The target is a polymerase nucleotidyl transferase domain-containing protein from the Terrabacteria group.

Target sequence: MIKGITDKEYKIIKDILKNYDAKFFAYGSRVKGDFSELSDLDILVKSEKNIIPELKILFDTSYLPYVVNFTNYNSIDKNFYNLIKNDLIEI

Starting antibody Fv, with heavy chain (HC) and light chain (LC) each numbered sequentially: VH: EVQLQQSGPELVKPGASVKVSCKASGYTRRGQGMYWVKQSHGKSLEWIGYIDHDDGVGSYNQKFKGKATLTVDKSSSTAFMHLNSLTSEDSAVYYCARYVKDKDDPGVYWGQGTSVTVSS VL: DIVLTQSPASLAVSLGQRATISCKASQSVSSYVIREFNWYQQKPGQPPKLLIYAASNLASAIPARFSGSGSGTDFTLNIHPVQEEDAATYYCQQTSGVMITFGGGTKLEIK

Backbone model:
């Protein structure tokens, strides 16, 4: 369960992400640990193409009430990935 | 409240370059970006590009690739737009703008504008 | 690119009457529960001011006489009753694609 995401907000997120041939995983404080209303939503992106610059624009101009951060699976620090890999929630 | 303060007007000769600054103050979240928009006299608004504040990666309207370069200085919360090889077609007011994330009061805030005049 | 075509290019409206401004998109601005479509007011020498976000939501501190509607390709801004201070140019904007675009503008005059 991704914490603090309403059904309406989740539909917005899915509507953006469904347009990409990629896999997306939530991690961070909204999945595990202490989250707050101001917490970012952290998304791990597994994609052959570098789609993160586009996603940043689409999410920044959306009316989601929080910032969405993206981490590229292809360049993620191995030690960091090992810390989060068991807590990923596929979106 | 978010405030965007742009640098002052520029009068330059064709072929020159100009660097417009946009300093953000007030509420600032990590991961927010800055938009740049051109408005020629008596004409509509054109989106130039977007610069991510955290990683400094710019994304551009194809029309402005090669013309505009967007950068950020994180320590001063200032975004910059560099315009090169100026012609009279580049004479316009240039705005920076930022979307604000808020559950109850989302917004789009604009700088006051920077007039760039290219004259021979 | 999604081209936004505004009509009329200008209109003159008497105090207290209704002003209706149309914006048509070349492709559907579709699929989200909330449309990424904005309306701005701009007075001479000033930056644009957000009036309506997500097609129909009134921005903070904007009078209720402004309203927005529409979906897909057809969007409308209504001002009723028109006041003296509403003399300005109005722009639509879409942000549903990576390429952000604006309409050509509609100048409202009070006669």
């Amino acid at each position: 369960m991704i914490k603090g995401i309403t059904d309406k907000e989740y539909k917005i997120i899915k509507d953006i992400l469904k347009n990409y041939d990629a896999k997306f995983f939530a991690y961070g404080s909204r999945v595990k640990g202490d989250f707050s209303e101001l917490s970012d939503l952290d998304i791990l992106v597994k994609s052959e193409k570098n789609i993160i610059p586009e996603l940043k624009i689409l999410f920044d101009t959306s009316y989601l009430p929080y910032v969405v951060n993206f981490t590229n699976y292809n360049s993620i620090d191995k030690n960091f990935y090992n810390l989060i890999k068991n807590d990923l929630i596929e979106i | 409240e978010v405030q965007l303060q742009q640098s002052g007007p520029e009068l330059v000769k064709p072929g020159a370059s100009v660097k417009v600054s946009c300093k953000a103050s007030g509420y600032t979240r990590r991961g927010q970006g800055m938009y740049w928009v051109k408005q020629s006299h008596g004409k509509s608004l054109e989106w130039i590009g977007y610069i991510d504040h955290d990683d400094g990666v710019g994304s551009y309207n194809q029309k402005f690739k090669g013309k505009a370069t967007l950068t950020v200085d994180k320590s001063s919360s200032t975004a910059f737009m560099h315009l090169n090889s100026l012609t009279s077609e580049d004479s316009a007011v240039y705005y920076c703008a930022r979307y604000v994330k808020d559950k109850d009061d989302p917004g789009v805030y604009w700088g006051q504008g920077t007039s760039v005049t290219v004259s021979s | 690119d999604i081209v936004l075509t505004q009509s009329p290019a200008s209109l003159a409206v008497s105090l207290g009457q209704r002003a209706t401004i149309s914006c048509k998109a070349s492709q559907s601005v579709s699929s989200y529960v909330i449309r990424e479509f904005n309306w701005y007011q701009q007075k001479p020498g000033q930056p644009p001011k957000l009036l309506i976000y997500a097609a129909s939501n009134l921005a903070s501190a904007i009078p209720a006489r402004f309203s927005g509607s529409g979906s897909g390709t057809d969007f409308t801004l209504n001002i009723h009753p028109v006041q003296e201070e509403d003399a300005a140019t109005y722009y639509c904007q879409q942000t549903s694609g990576v390429m952000i675009t604006f309409g050509g503008g509609t100048k409202l005059e009070i006669k």

All structures and outcomes here are computed predictions, untested by experiment.

## LC position 31

Should we expect LC Ser31→Thr to leave binding intact, or change it? The prediction leaves it essentially intact. The serine only grazes target Asp15 and Lys18, and threonine makes no lasting contact, so little seems to be at stake. The starting design stays.

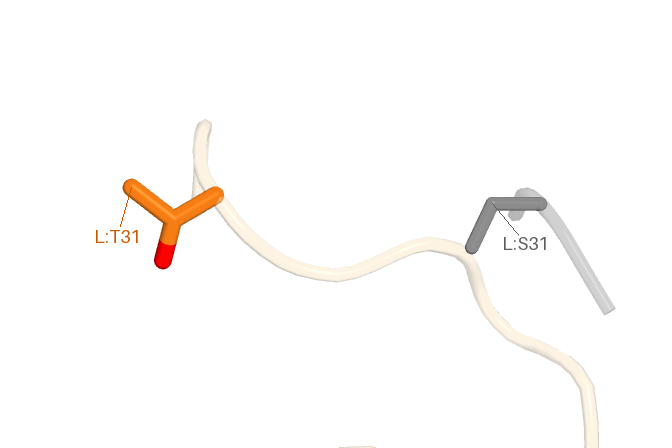
LC Ser31→Thr, with the old binder laid onto the new pose, the old side chain gray, the new one orange and no target residue (otherwise blue) near enough to draw. The close-ups each come from a single predicted structure, whose polar contacts are dashed; the text goes by what most predictions agree on, which may be fewer bonds.

## HC 103 and LC 31

Do HC Lys103→Val and LC Ser31→Asp make the binder stickier? No, it is predicted to be less sticky, and both are dropped. Valine rests on target Pro65 as lysine did, while the aspartate finds no stable partner. Both edits make the binder more negative, which may suit this acidic surface poorly, but their effects cannot be separated.

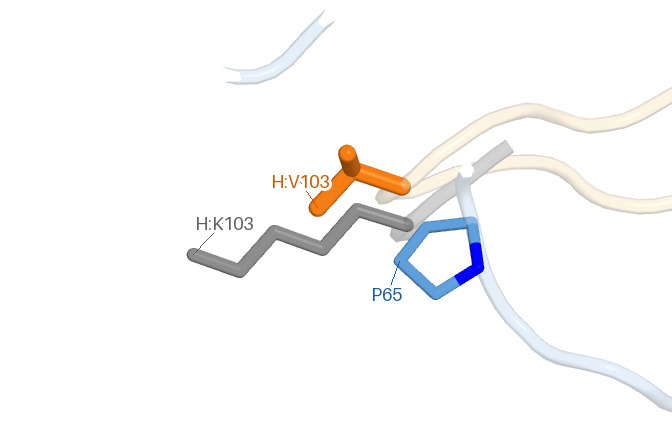
HC Lys103→Val beside target Pro65.

## HC position 31

Does binding rise after HC Gly31→Ser? Yes, predicted binding rises, making this the best design so far. Like glycine, the serine only brushes target Val67 and Asn69. Elsewhere, HC Lys101 loses its hydrogen bonds to target Ser62, and HC Tyr50 leaves target Asp60. The contacts do not explain the gain, though serine may steady this CDR-H1 loop.

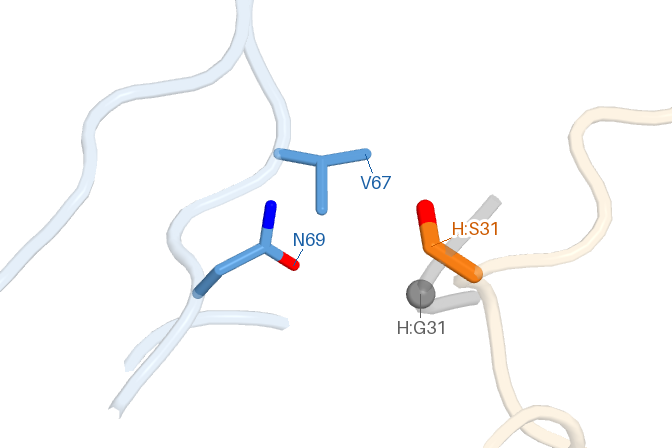
HC Gly31→Ser with target Val67 and Asn69.

## HC position 50

Would HC Tyr50→His bind any differently from the best design so far? Yes, more weakly in the prediction, so tyrosine stays. Both rings lie against target Ile57, but the smaller, more polar histidine probably covers that hydrophobic side chain less well. LC Val98 also loses target Leu58, although HC Tyr99 and Lys101 gain contacts.

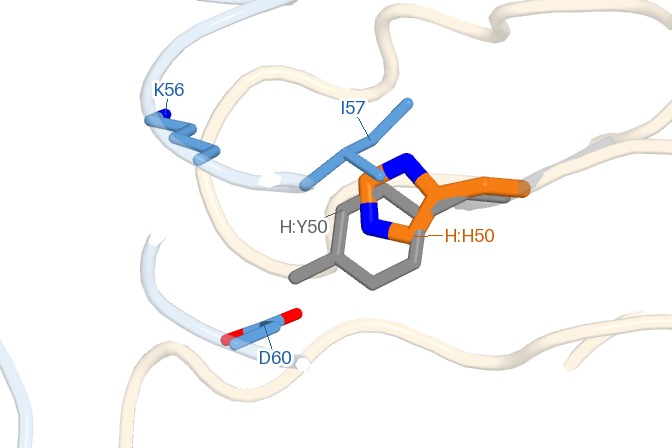
HC Tyr50→His with target Lys56, Ile57 and Asp60.

## LC 32 and 98

Which way does binding move with LC Tyr32→Asp and Val98→Phe? It shows no clear computed shift, and neither edit is kept. Aspartate replaces a faint touch on target Asp15 with a nearby like charge. Phenylalanine keeps valine's contact with target Glu54 but loses Leu58, so its extra bulk brings no evident benefit.

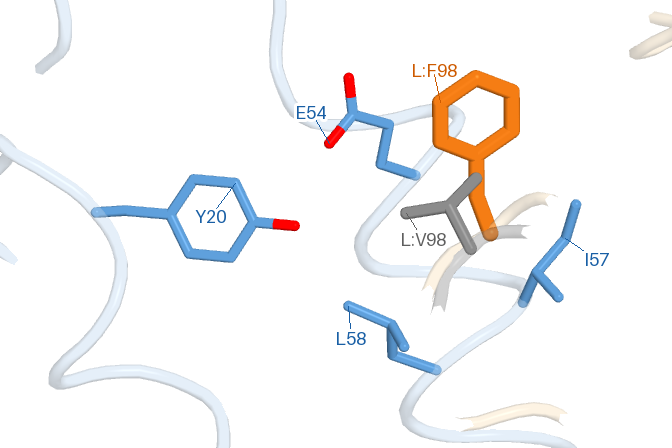
LC Val98→Phe with target Tyr20, Glu54, Ile57 and Leu58.

## HC position 102

Should HC Asp102→Ser leave binding intact, or change it? Modelled binding stays about the same, and the edit is set aside. Either residue merely skims target Pro65, suggesting a peripheral position. LC Val33 and Ile34 gain contacts around target Asp15, to no clear advantage.

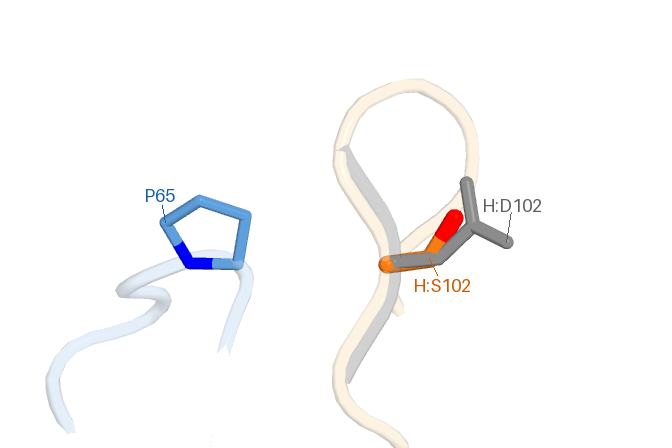
HC Asp102→Ser near target Pro65.

## HC 58 and 103, LC 32

Do HC Gly58→Thr, HC Lys103→Arg and LC Tyr32→Ser make the binder stickier? Yes, it is predicted to be stickier, and all three carry forward.

In the preceding design, HC Lys103 forms a salt bridge with target Glu37. Arginine keeps it, adds one to target Glu9 and lies against Pro65, plausibly because its broad charged tip can span acidic partners. HC Thr58 grazes target Pro53, which glycine did not, and LC Ser32 touches target Asp15 as lightly as tyrosine did. HC Gln32 and Val57 also gain contacts. Arginine offers the clearest explanation, but it is not tested alone.

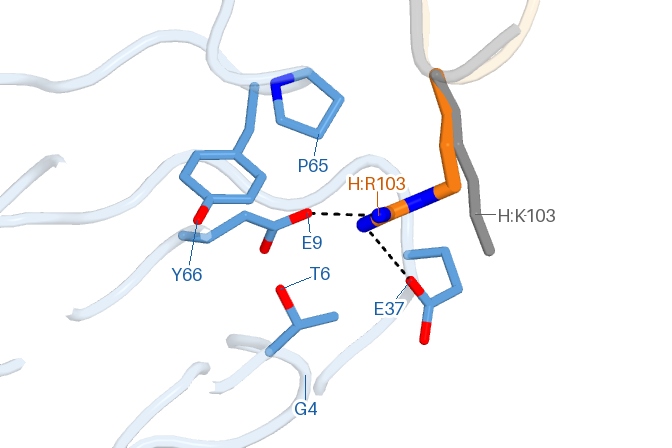
HC Lys103→Arg with target Glu9, Glu37, Pro65 and their neighbors.

## LC 35 and 99

Does binding rise after LC Arg35→Asn and Met99→Pro? Yes, it rises in the prediction, giving a new best design so far. Asparagine gives up arginine's contact with target Ile12, and position 99 has no lasting contact before or after.

The gains lie elsewhere: the LC Ser32 backbone hydrogen-bonds to target Asp15, LC Val33 meets target Lys8, and HC Ser59 meets target Pro53. LC Thr95 loses its hydrogen bond to target Thr61. The pair may work indirectly, by changing how the loops settle.

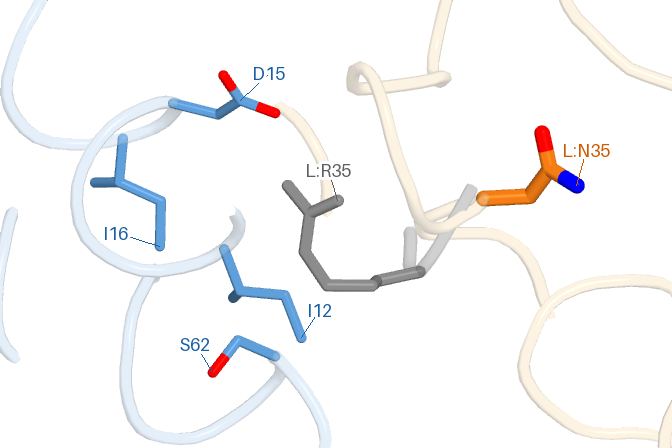
LC Arg35→Asn with target Ile12, Asp15, Ile16 and Ser62.

## HC 30 and 106, LC 34

Would HC Arg30→Ser, HC Pro106→Tyr and LC Ile34→Val change how the antibody binds? No, predicted binding is essentially no different, and none is kept. Serine forfeits the salt bridge to target Asp40 and only grazes Val67. Tyrosine retains proline's contact with target Tyr63 and adds packing and a hydrogen bond to the Thr61 backbone. Valine, like isoleucine, touches target Ile12 and Tyr63. Gains and losses may cancel.

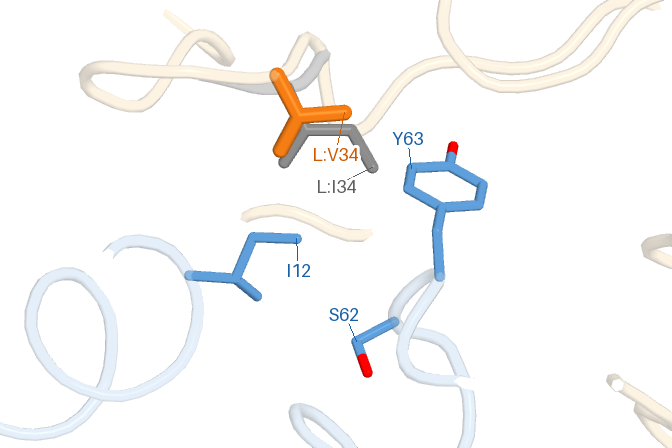
LC Ile34→Val with target Ile12, Ser62 and Tyr63.

## Arginine at LC 31

In which direction does LC Ser31→Arg move binding? In neither, by the prediction, so serine stays. By now that serine hydrogen-bonds to target Asp15. Arginine instead lies against Asp15 and Ile16 without forming a salt bridge, a reminder that neighboring opposite charges need not pair.

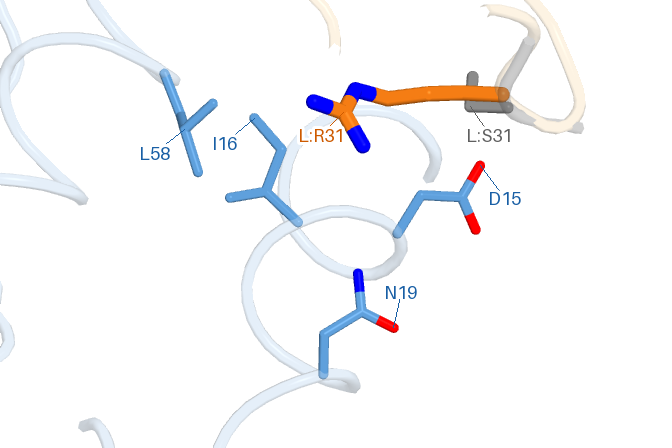
LC Ser31→Arg with target Asp15, Ile16, Asn19 and Leu58.

## Threonine at LC 31

Should LC Ser31→Thr, in this altered setting, leave binding intact or change it? Expected binding is again about intact, and the edit is not adopted. Threonine stays against target Asp15 but lacks serine's hydrogen bond. Together with the arginine variant, this suggests that the bond is dispensable.

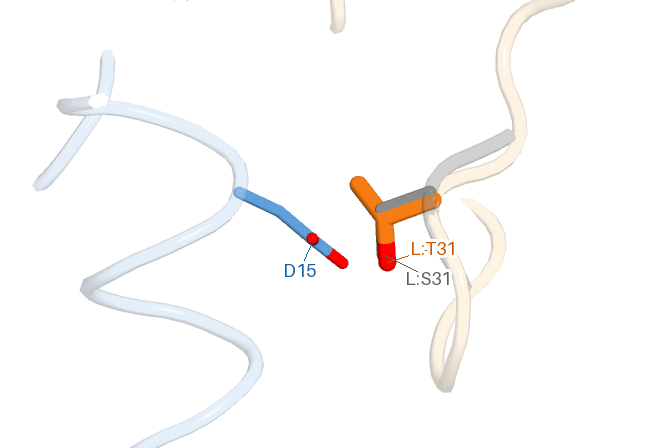
LC Ser31→Thr beside target Asp15.

## HC 106 and LC 95

Do HC Pro106→Tyr and LC Thr95→Ile make the binder stickier? No, it is modelled as about equally sticky, and both are set aside. Tyrosine again adds a hydrogen bond to the target Thr61 backbone, while isoleucine extends threonine's packing from Thr61 to Tyr63. However, HC Tyr99 loses target Tyr63 and HC Lys101 loses its salt bridge to target Asp60, so the new contacts may merely replace old ones.

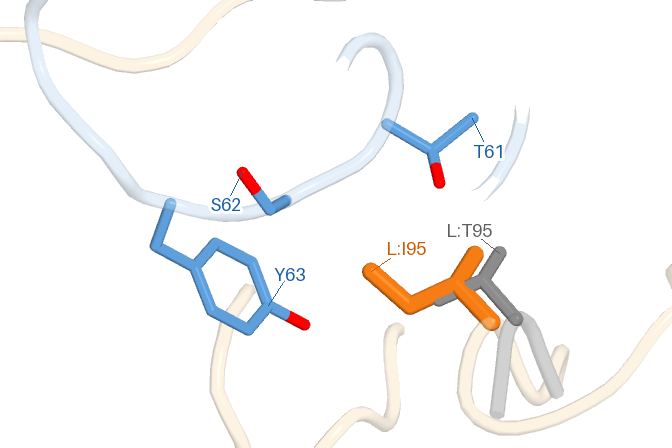
LC Thr95→Ile with target Thr61, Ser62 and Tyr63.

## HC 50 and LC 98

Does binding rise after HC Tyr50→Pro and LC Val98→Met? No, predicted binding falls, and both are dropped. Methionine keeps valine's contacts with target Glu54, Ile57 and Leu58. Proline still touches target Ile57, but removes the aromatic ring and could distort the backbone at the start of CDR-H2. The histidine variant makes position 50 the likelier cause, though this pair does not isolate it.

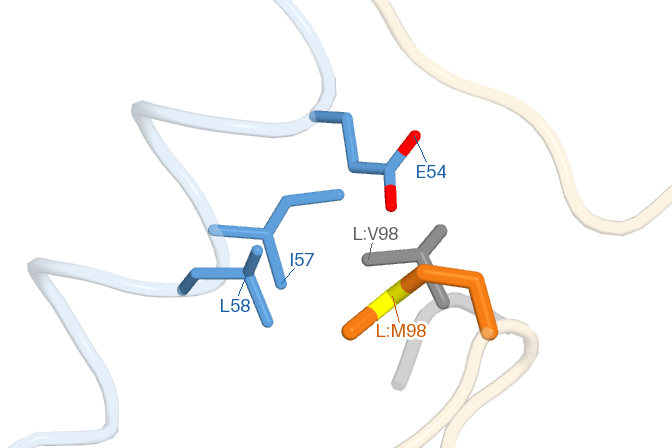
LC Val98→Met with target Glu54, Ile57 and Leu58.

## HC 30, 35 and 55

Would HC Arg30→Tyr, Tyr35→Leu and Asp55→Thr bind any differently from the best design so far? Yes, computed binding is weaker, and none is kept. Tyr30 trades target Asp40 and Val67 for Leu38. Leu35 loses the hydrogen bond to target Asp60 and only grazes Ile57 and Thr61. Thr55 gives up the salt bridge to target Lys56. An earlier variant tolerates losing Arg30, which hints that the other losses matter here.

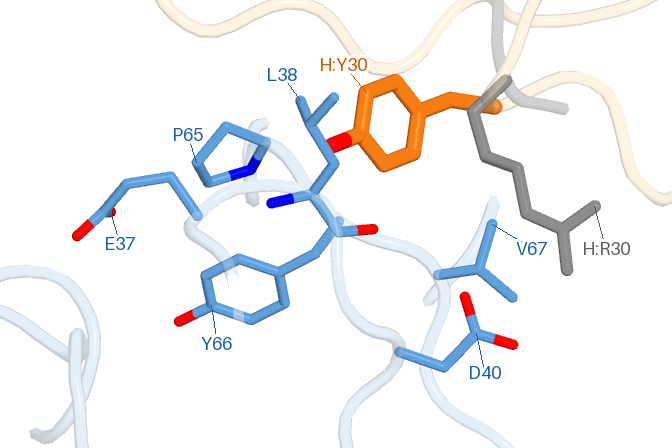
HC Arg30→Tyr with target Leu38, Asp40, Val67 and their neighbors.

## HC 103, LC 32 and 33

Which way does binding move with HC Arg103→Asn, LC Ser32→Gln and LC Val33→Arg? Sharply downward in the prediction, and all three are discarded. Asparagine loses the salt bridge to target Glu9 and scarcely reaches Pro65. Glutamine exchanges serine's hydrogen bonds to target Asp15 for contact with Lys11. Valine lay against target Lys8, Lys11 and Ile12, whereas arginine finds no stable contact, perhaps repelled by the lysines. Any of these losses could contribute.

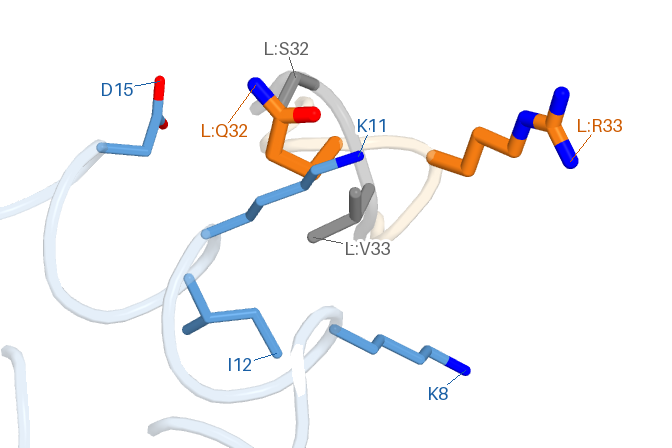
LC Val33→Arg and Ser32→Gln with target Lys8, Lys11, Ile12 and Asp15.

## What this target wants

The best design overall carries HC Gly31→Ser, Gly58→Thr and Lys103→Arg, with LC Tyr32→Ser, Arg35→Asn and Met99→Pro. It is predicted to bind far better than the start, through a confidently modelled interface.

Final sequence: VH: EVQLQQSGPELVKPGASVKVSCKASGYTRRSQGMYWVKQSHGKSLEWIGYIDHDDGVTSYNQKFKGKATLTVDKSSSTAFMHLNSLTSEDSAVYYCARYVKDRDDPGVYWGQGTSVTVSS VL: DIVLTQSPASLAVSLGQRATISCKASQSVSSSVINEFNWYQQKPGQPPKLLIYAASNLASAIPARFSGSGSGTDFTLNIHPVQEEDAATYYCQQTSGVPITFGGGTKLEIK

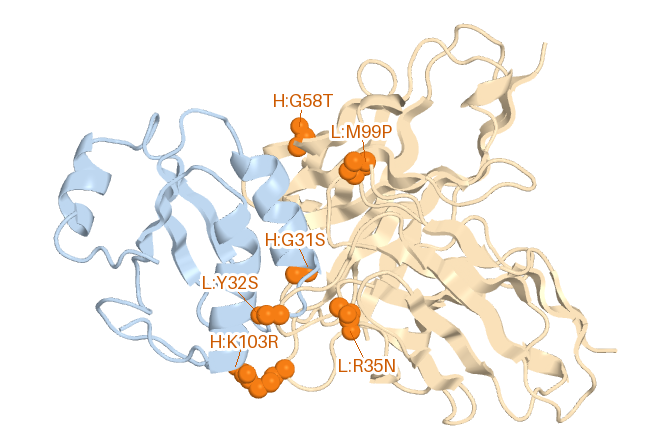
The final complex, with the target pale blue, the binder pale orange and side chains that differ from the start as orange spheres.

The predictions favor aromatic and hydrophobic cover for the target helix around Ile57 and Thr61, supplied by HC Tyr35, Trp47, Tyr50 and Tyr99 and LC Val98. Target Tyr63, just beyond, takes packing from HC Pro106 and LC Ile34 and Tyr53, and a hydrogen bond from LC Asn38.

Around this core, the favored design matches charges: HC Asp52 and Asp55 face target Lys56, while HC Lys101, Arg103 and Arg30 meet target Asp60, Glu9 and Asp40, respectively. At the other helix, small, polar LC Ser32 bonds to target Asp15, and compact, nonpolar LC Val33 lies by target Ile12.

The predictions argue against replacing HC Tyr50 and, less certainly because the edits come in groups, against removing the positive charge at HC 103, stripping the polar contacts of HC 35 and 55, or putting long side chains at LC 32 and 33. Extra bulk at LC 31, LC 98 or HC 106 brings no predicted gain in these variants.